# Nanobody substitutions against an ABM domain-containing protein

The target was an ABM domain-containing protein from Eisenbacteria bacterium.

Target sequence: MLVIVWEFVVKPERSEDFESLYREDGAWAELFRESPGFVSTTLMKDLKLPLRYMVADRWTSEEAFEEFKRSHAERYQALDLRCQRFTERETELGRFDFVH

Starting nanobody, numbered sequentially along the chain: QVQLVESGGGPVEAGGSLRLSCAASGRTDSILTMAWFRQAPGKEREFLSVLRWRTGTTSIADSVKGRFTMSRDPAKITVYLQMNGLKPEDTAVYYCAAARTRYSDNNGRAEDYDDWGQGTQVTVSS

Predicted structure:
């Protein structure tokens, strides 16, 4: 099972816009659920830095995520472009496998 | 973890054109931005252009605006720098760079980049 971890720093006063897209029932989750390989997305807000967020996306495999990006390329890019208006920076921190 | 290989450098006469290529391999799925820098002898690395991978949008440094353009091949993880109207002062080693972080201000600093190519020499004769 793949986990992709993201860090975001959100622009001042845009947290509600950002959260509407990235929360577990938001726009990203709606798009991801079209793939049978999507498991879940989790949005976490930093307790000390009010504009800093972490996102953990869970997929059945790295192959499933890459297939989603190919099959939904235009919609993925359009939503990504829309989301960029709300962030100062975005970083993929890493990709992980669960250790059981 | 990302390997970058530049090509297309070489000698060229003033007023001429070159197209540089940078091919990425390895963990390329996490690349959010790619950029071109150059370094002339005795000078600091100079930012030239950046491409945001997901949208294909580019930004060009003022010093080369109108002469240089950056592009990508959407079928490959490859970016290009088209250089027209070359001058002797364009003589430098040209570097490709890649980053996992996208900044709203266009990633203009060398410190913003995680991976670098070995560079390709461009020499412009008068």
């Amino acid at each position: 099972m793949l986990v992709i971890v993201w860090e975001f720093v959100v622009k001042p006063e845009r947290s509600e816009d950002f959260e509407s897209l990235y929360r577990e029932d938001g726009a990203w989750a709606e798009l991801f659920r079209e793939s049978p390989g999507f498991v879940s997305t989790t949005l976490m807000k930093d307790l000390k830095l009010p504009l800093r967020y972490m996102v953990a996306d869970r997929w059945t495999s790295e192959e499933a995520f890459e297939e989603f990006k190919r099959s939904h390329a235009e919609r993925y890019q359009a939503l990504d472009l829309r989301c960029q208006r709300f962030t100062e920076r975005e970083t993929e921190l890493g990709r992980f496998d669960f250790v059981h | 973890q990302v390997q970058l290989v530049e090509s297309g450098g070489g000698p060229v006469e003033a007023g001429g054109s070159l197209r540089l290529s940078c091919a990425a391999s390895g963990r390329t799925d996490s690349i959010l931005t790619m950029a071109w820098f150059r370094q002339a002898p005795g000078k600091e690395r100079e930012f030239l252009s950046v491409l945001r991978w997901r949208t294909g949008t580019t930004s060009i440094a003022d010093s080369v605006k109108g002469r240089f353009t950056m592009s990508r091949d959407p079928a490959k993880i490859t970016v290009y720098l088209q250089m027209n109207g070359l001058k002797p002062e364009d003589t430098a080693v040209y570097y490709c760079a890649a980053a996992r972080t996208r900044y709203s201000d266009n990633n203009g600093r060398a410190e913003d980049y995680d991976d670098w190519g070995q560079g390709t020499q461009v020499t412009v004769s008068s």

All structures and binding effects here, however plausible, were computed rather than measured.

Trial 1. R54→Y and T101→R were applied to the starting design, the first incumbent. R54, in CDR2, had rested against target helix residues Y76 and D80, while T101, in CDR3, had packed against and hydrogen-bonded to target strand residue T91. The call for the pair was that predicted binding fell sharply. The variant could not be placed reliably, and neither substitution could be singled out.

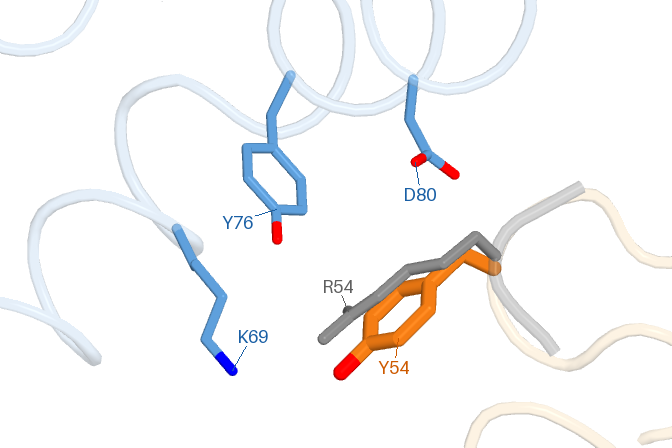
R54→Y overlaid on the earlier pose near K69, Y76 and D80, with the old side chain gray, the new one orange and target residues blue. Here and below, any dashes link polar atoms that lie close in one sampled model; the text goes by what most predictions agree on, which may be fewer bonds.

Trial 2. R100→F and R102→K both altered CDR3. R100 had paired backbones with target E92. R102 had done so with target E90, also forming a salt bridge to it, hydrogen-bonding to target T87 and leaning on target Q84. Modelled binding deteriorated greatly versus the incumbent. With no dependable pose, disturbed pairing along the target strand was only a possible explanation.

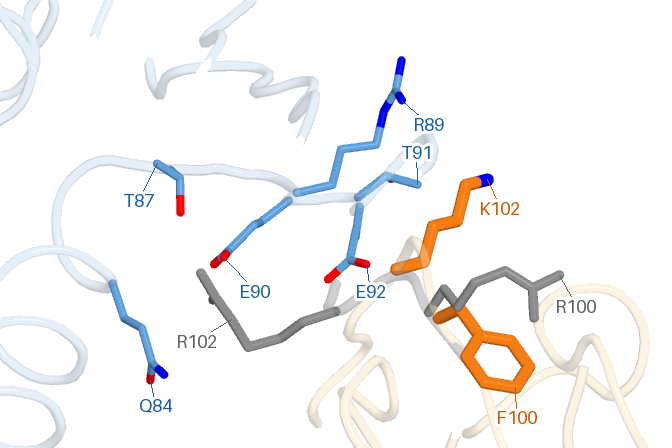
R100→F and R102→K overlaid on the earlier pose near target Q84, T87, E90 and E92.

Trial 3. R102→K was tested alone, replacing the arginine that spanned target Q84, T87 and E90. Its predicted effect on binding was judged unfavorable. The pose was uncertain, but lysine kept the charge, suggesting that arginine's broad, flat end had contributed something beyond it.

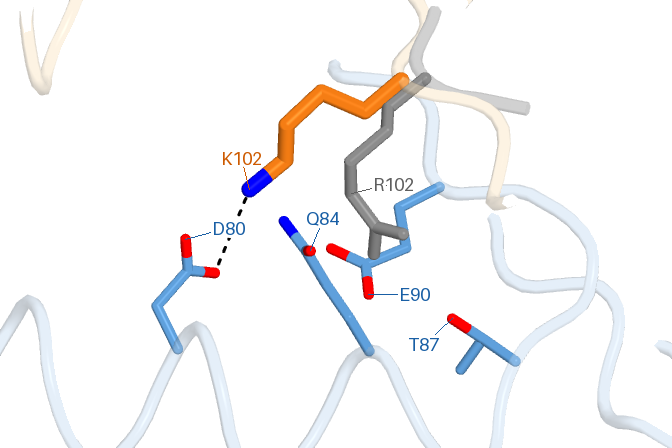
R102→K beside target D80, Q84, T87 and E90.

Trial 4. R100→K and T101→V changed the CDR3 residues bonded to target E92 and T91, respectively. They rendered the binder far less potent in the prediction, and no trustworthy pose emerged. Valine resembles threonine but lacks its hydroxyl, so a lost bond to target T91 was plausible, although the lysine could also have been responsible.

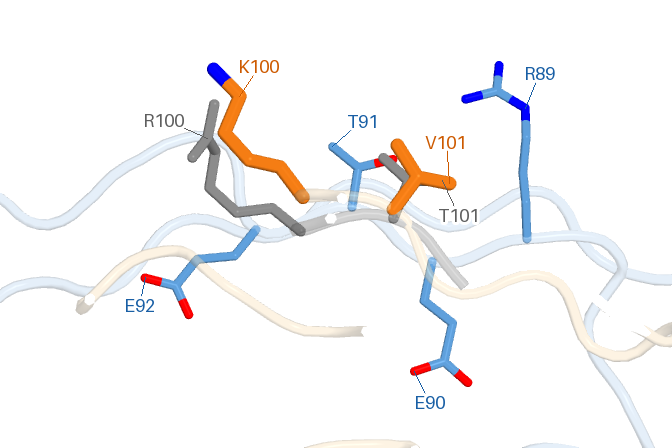
R100→K and T101→V along target R89, E90, T91 and E92.

Trial 5. D29→S replaced a CDR1 aspartate that had packed and formed a salt bridge with target R95 while lying near the like-charged target E62. The call was that computed binding stayed about flat, so the incumbent remained. Serine only grazed target E62, E92 and R95, and binder R54 gained a hydrogen bond to target Y76. Losing an attraction and a repulsion together may have cancelled out.

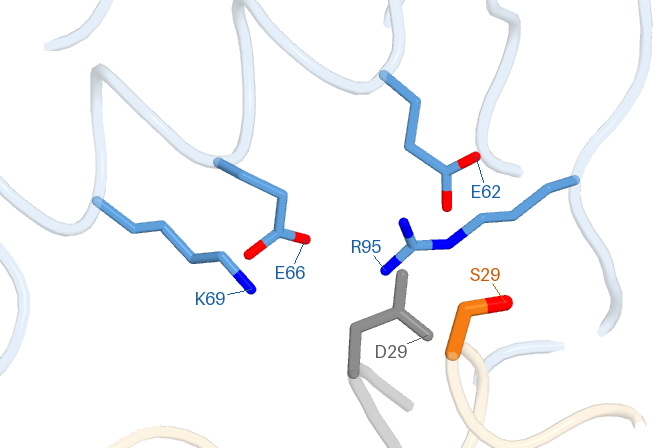
D29→S among target E62, E66, K69 and R95.

Trial 6. S30→H changed a CDR1 serine that had sat against target E92. Predicted binding deteriorated versus the incumbent. No reliable contacts could be assigned, though the ring may have needed more room than the strand allowed.

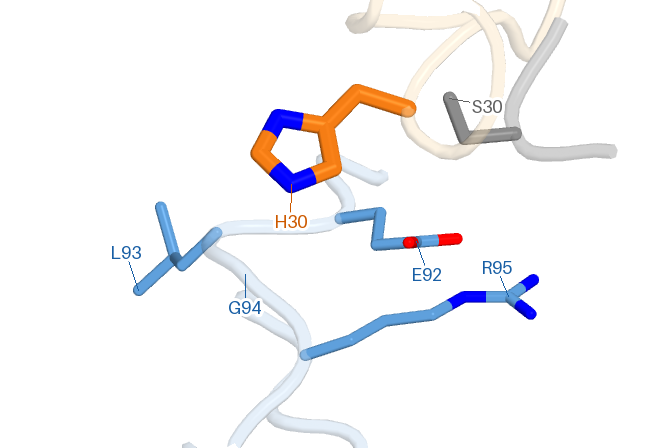
S30→H beside target E92, L93, G94 and R95.

Trial 7. T101→H replaced only the threonine that had packed and hydrogen-bonded with target T91. The computed effect on binding was judged strongly unfavorable, and the pose was unresolved. Histidine can also form hydrogen bonds, so this position probably depended on threonine's compact shape as well as its polarity.

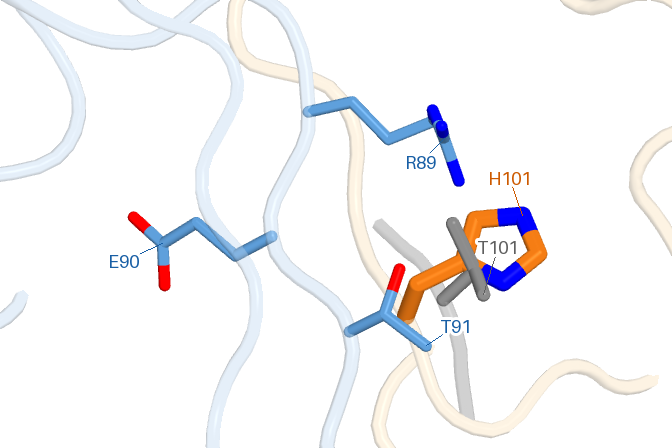
T101→H facing target R89, E90 and T91.

Trial 8. R102→P removed the arginine that had contacted target Q84 and T87 and held target E90 through both side chain and backbone. It was predicted to render the binder much less potent. No convincing pose resulted. Proline lacks a backbone NH and restricts the chain, which probably suited strand pairing poorly.

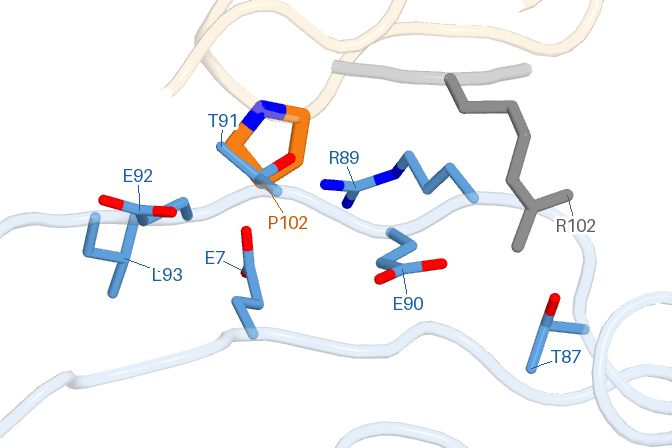
R102→P overlaid on the earlier pose near target T87, R89, E90 and T91.

Trial 9. S30→W put tryptophan in place of the CDR1 serine touching target E92. The call was that modelled binding went down. The pose was again uncertain, but two unfavorable rings here suggested limited space.

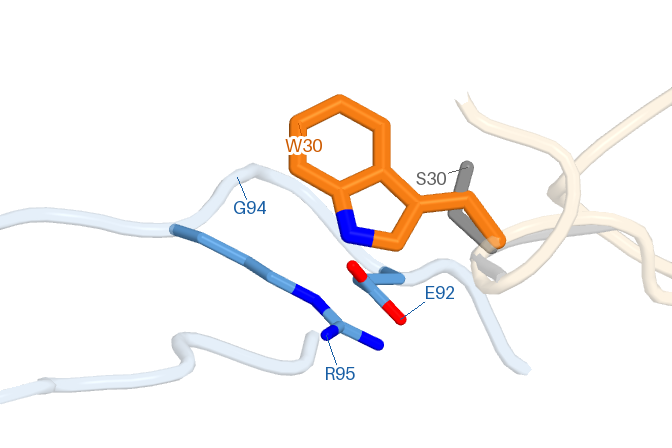
S30→W near target E92, G94 and R95.

Trial 10. R54→K replaced the CDR2 arginine lying against target Y76 and D80. Predicted binding improved, and the variant became the incumbent. Lysine packed against target W6 and Y76 and formed salt bridges with target D80 and E90. Its slimmer chain apparently fitted beside the aromatic rings while bringing its charge to both acids, linking the target's helix and strand.

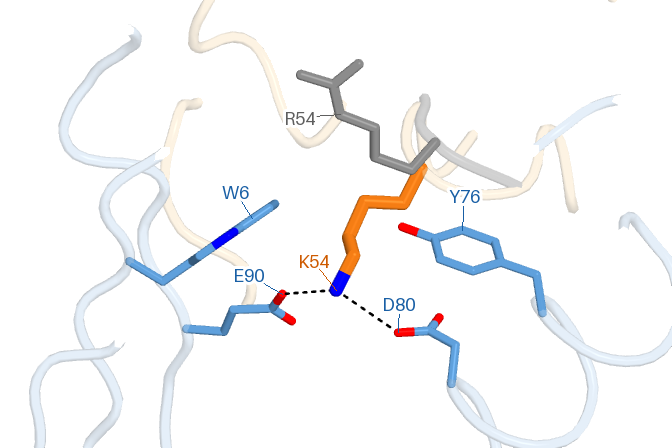
R54→K with target W6, Y76, D80 and E90, the old binder overlaid on the new pose.

Trial 11. D29→S was combined with T55→S. In the incumbent, D29 had only brushed target E92 and R95, while T55, in CDR2, had rested on target Y76, Q77 and D80. The predicted effect on binding was judged roughly neutral, and neither was kept. S29 hydrogen-bonded to target E62 and, through a backbone contact, R95, while S55 bonded to target Q84. Binder R52, however, lost its packing on target Q84 and its salt bridges to target D80 and E90, perhaps offsetting the gains.

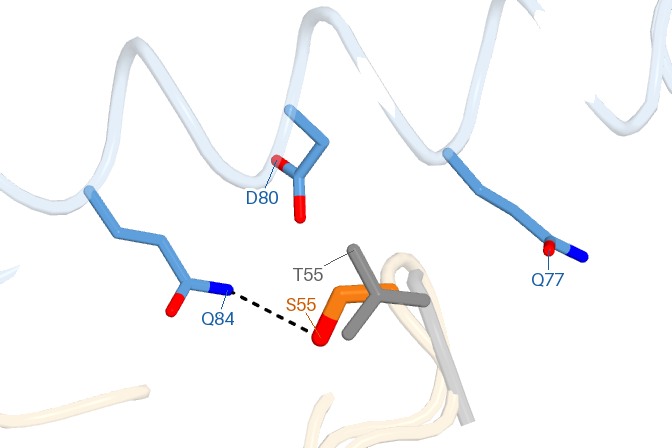
T55→S near target Q77, D80 and Q84, the old binder overlaid on the new pose.

Trial 12. T55→S was paired with R102→Y. T55 had lain on target Y76, Q77 and D80, and R102 had engaged target Q84, T87 and E90. The pair rendered the binder far more potent in the prediction, and both were carried forward. Y102 retained only the backbone pairing with target E90, and S55 scarcely reached the helix. Binder S104 gained a hydrogen bond to the backbone of target T87, while K54 lost its salt bridge to target D80. These contacts did not explain so large a gain, and neither substitution was isolated.

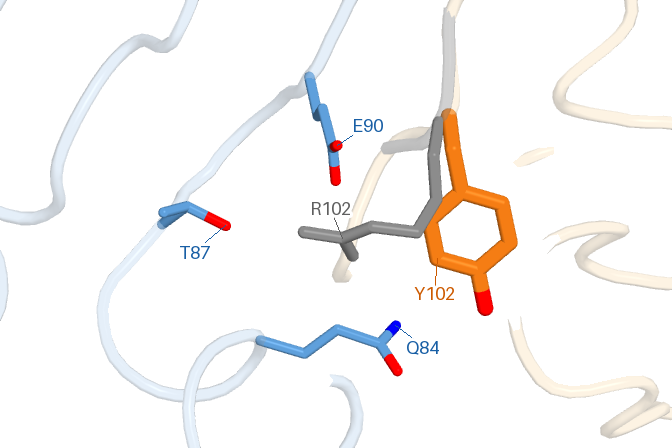
R102→Y beside target Q84, T87 and E90.

Trial 13. Y102→Q replaced the tyrosine whose backbone paired with target E90. The call was that predicted binding dropped steeply. Glutamine kept that pairing, binder L32 gained contact with target T91, and K54 regained its salt bridge to target D80. Binder R52, though, lost its hold on target D80, Q84 and E90. A large, flat side chain at 102, whether tyrosine or arginine, may have supported the surrounding interface better than lysine or glutamine.

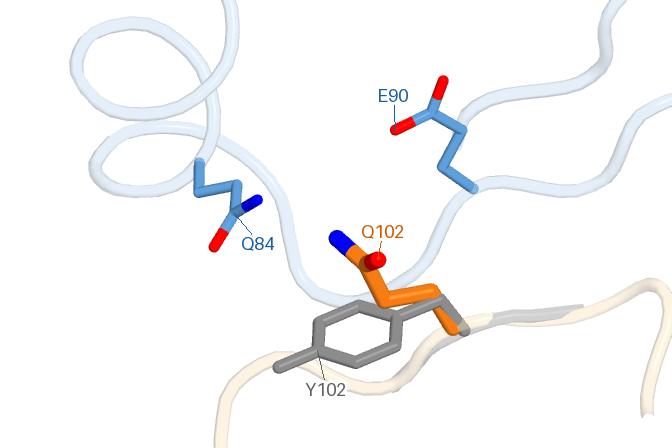
Y102→Q beside target Q84 and E90.

Trial 14. D29→S was tested alone on the current incumbent, where aspartate had formed a salt bridge with target R95 but lay near both target E62 and E92. Computed binding improved, and the serine was retained. It preserved the packing and backbone hydrogen bond with target R95 and added a hydrogen bond to target E62. Relief from two like charges probably outweighed the lost salt bridge. Given its neutral result in trial 5, the benefit seemed to depend on the rest of the binder.

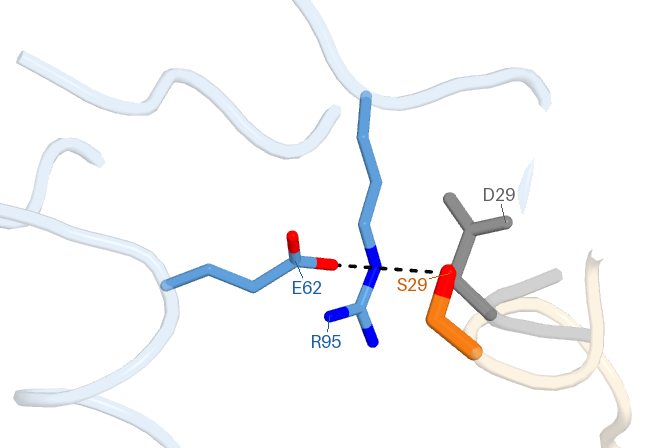
D29→S between target E62 and R95.

Trial 15. S55→Y changed a CDR2 serine that by then touched target D80 and shared a backbone hydrogen bond with it. The modelled effect on binding was judged highly unfavorable. Tyrosine covered target Y76, Q77 and D80 and bonded to D80, and binder L32 gained packing on target W6, T91 and E92. However, binder K54 lost its packing on target Y76 and D80, and R52 its hydrogen bond to target Q84. The ring likely displaced more valuable neighbors.

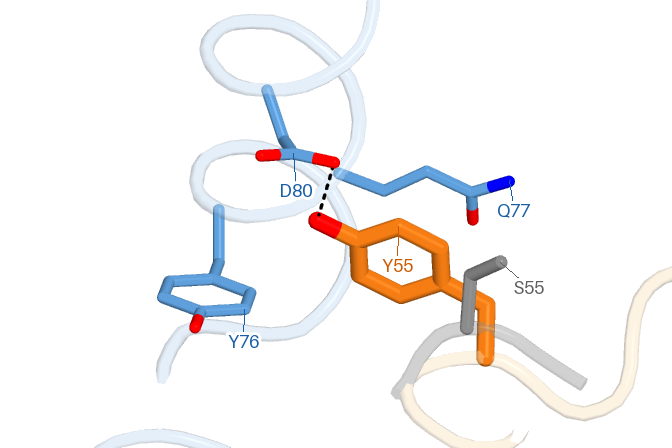
S55→Y against target Y76, Q77 and D80, the old binder overlaid on the new pose.

Trial 16. L32→V and S55→N were made together. L32, in CDR1, had rested on target E90, and S55 on target D80. They were predicted to render the binder more potent, and both entered the incumbent. V32 packed against target W6, while N55 lay against target Q77 and D80 and hydrogen-bonded to D80 and Q84. Binder K54 recovered its salt bridge to target D80, although T101 lost contact with target R89. A compact amide plausibly suited the polar helix face, but the two contributions could not be separated.

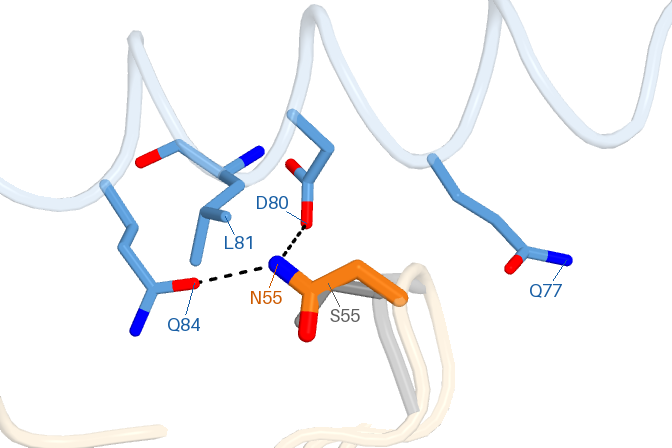
S55→N beside target Q77, D80, L81 and Q84.

Trial 17. S29→D was combined with K54→H. S29 had bonded to target E62 and R95, while K54 had packed against target W6, Y76 and D80 and formed salt bridges with D80 and E90. The call was that computed binding went down. Aspartate restored the salt bridge to target R95 but again lay near target E62 and E92. Histidine kept the aromatic contacts without either salt bridge, and binder R100 gained packing on target T91. Both substitutions probably worsened the charge match to this acidic surface.

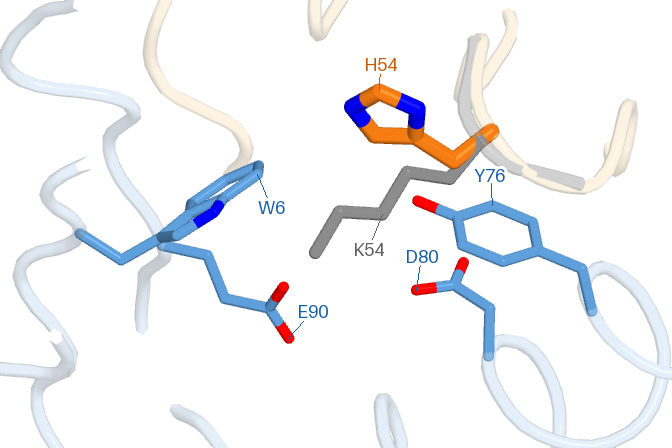
K54→H among target W6, Y76, D80 and E90.

Trial 18. N55→W replaced the asparagine that had touched target Q77 and bonded to target D80 and Q84. Predicted binding deteriorated severely versus the incumbent. Tryptophan covered target Y76, Q77 and D80 and kept only the hydrogen bond to D80. Binder T101 gained contact with target R89, and S104 bonded to the backbone of target Q84 and T87. In CDR1, however, S29 lost both hydrogen bonds and V32 left target W6. As with tyrosine, the bulk appeared to shift the binder at a cost elsewhere.

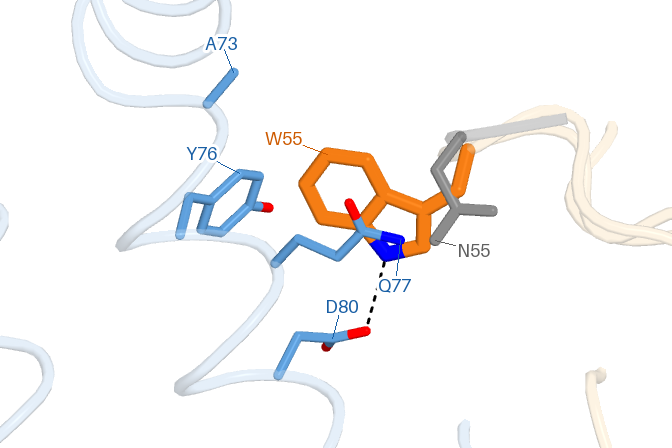
N55→W near target A73, Y76, Q77 and D80, the old binder overlaid on the new pose.

The best design overall came from trial 16 and carried D29→S, L32→V, R54→K, T55→N and R102→Y. It had a confidently modelled interface and was predicted to bind far better than the start.

Final sequence: QVQLVESGGGPVEAGGSLRLSCAASGRTSSIVTMAWFRQAPGKEREFLSVLRWKNGTTSIADSVKGRFTMSRDPAKITVYLQMNGLKPEDTAVYYCAAARTYYSDNNGRAEDYDDWGQGTQVTVSS

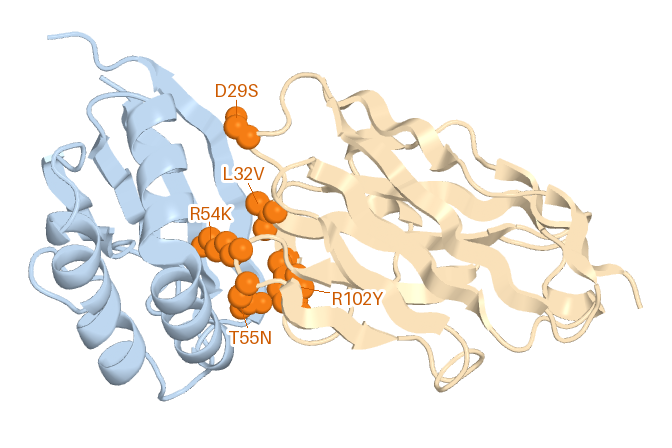
The final complex, with the target pale blue, the binder pale orange and the substituted side chains as orange spheres.

Against this target, the predictions favored a CDR3 running along the strand, with binder R100, Y102 and S104 pairing backbones with target E92, E90 and E88. Between them, Y103 packed on target R89 and T101 bonded to target T91. Threonine was preferred at 101, and a large, flat side chain, especially tyrosine, at 102.

In CDR2, they favored positive charge, with binder R52 and a slender lysine at 54 both reaching target D80 and E90, and a compact polar residue at 55 bonding to target D80 and Q84. In CDR1, they favored a small neutral hydrogen-bonding residue at 29 once the other loops had changed, and serine at 30. Valine at 32 met target W6, though it was never tested alone.

The predictions argued against rings at binder positions 30, 55 and 101, against proline, lysine or glutamine at 102, and, less certainly, against giving up the charge at 54. Extra local contacts brought no predicted benefit when R52, K54 or CDR1 lost their hold in exchange.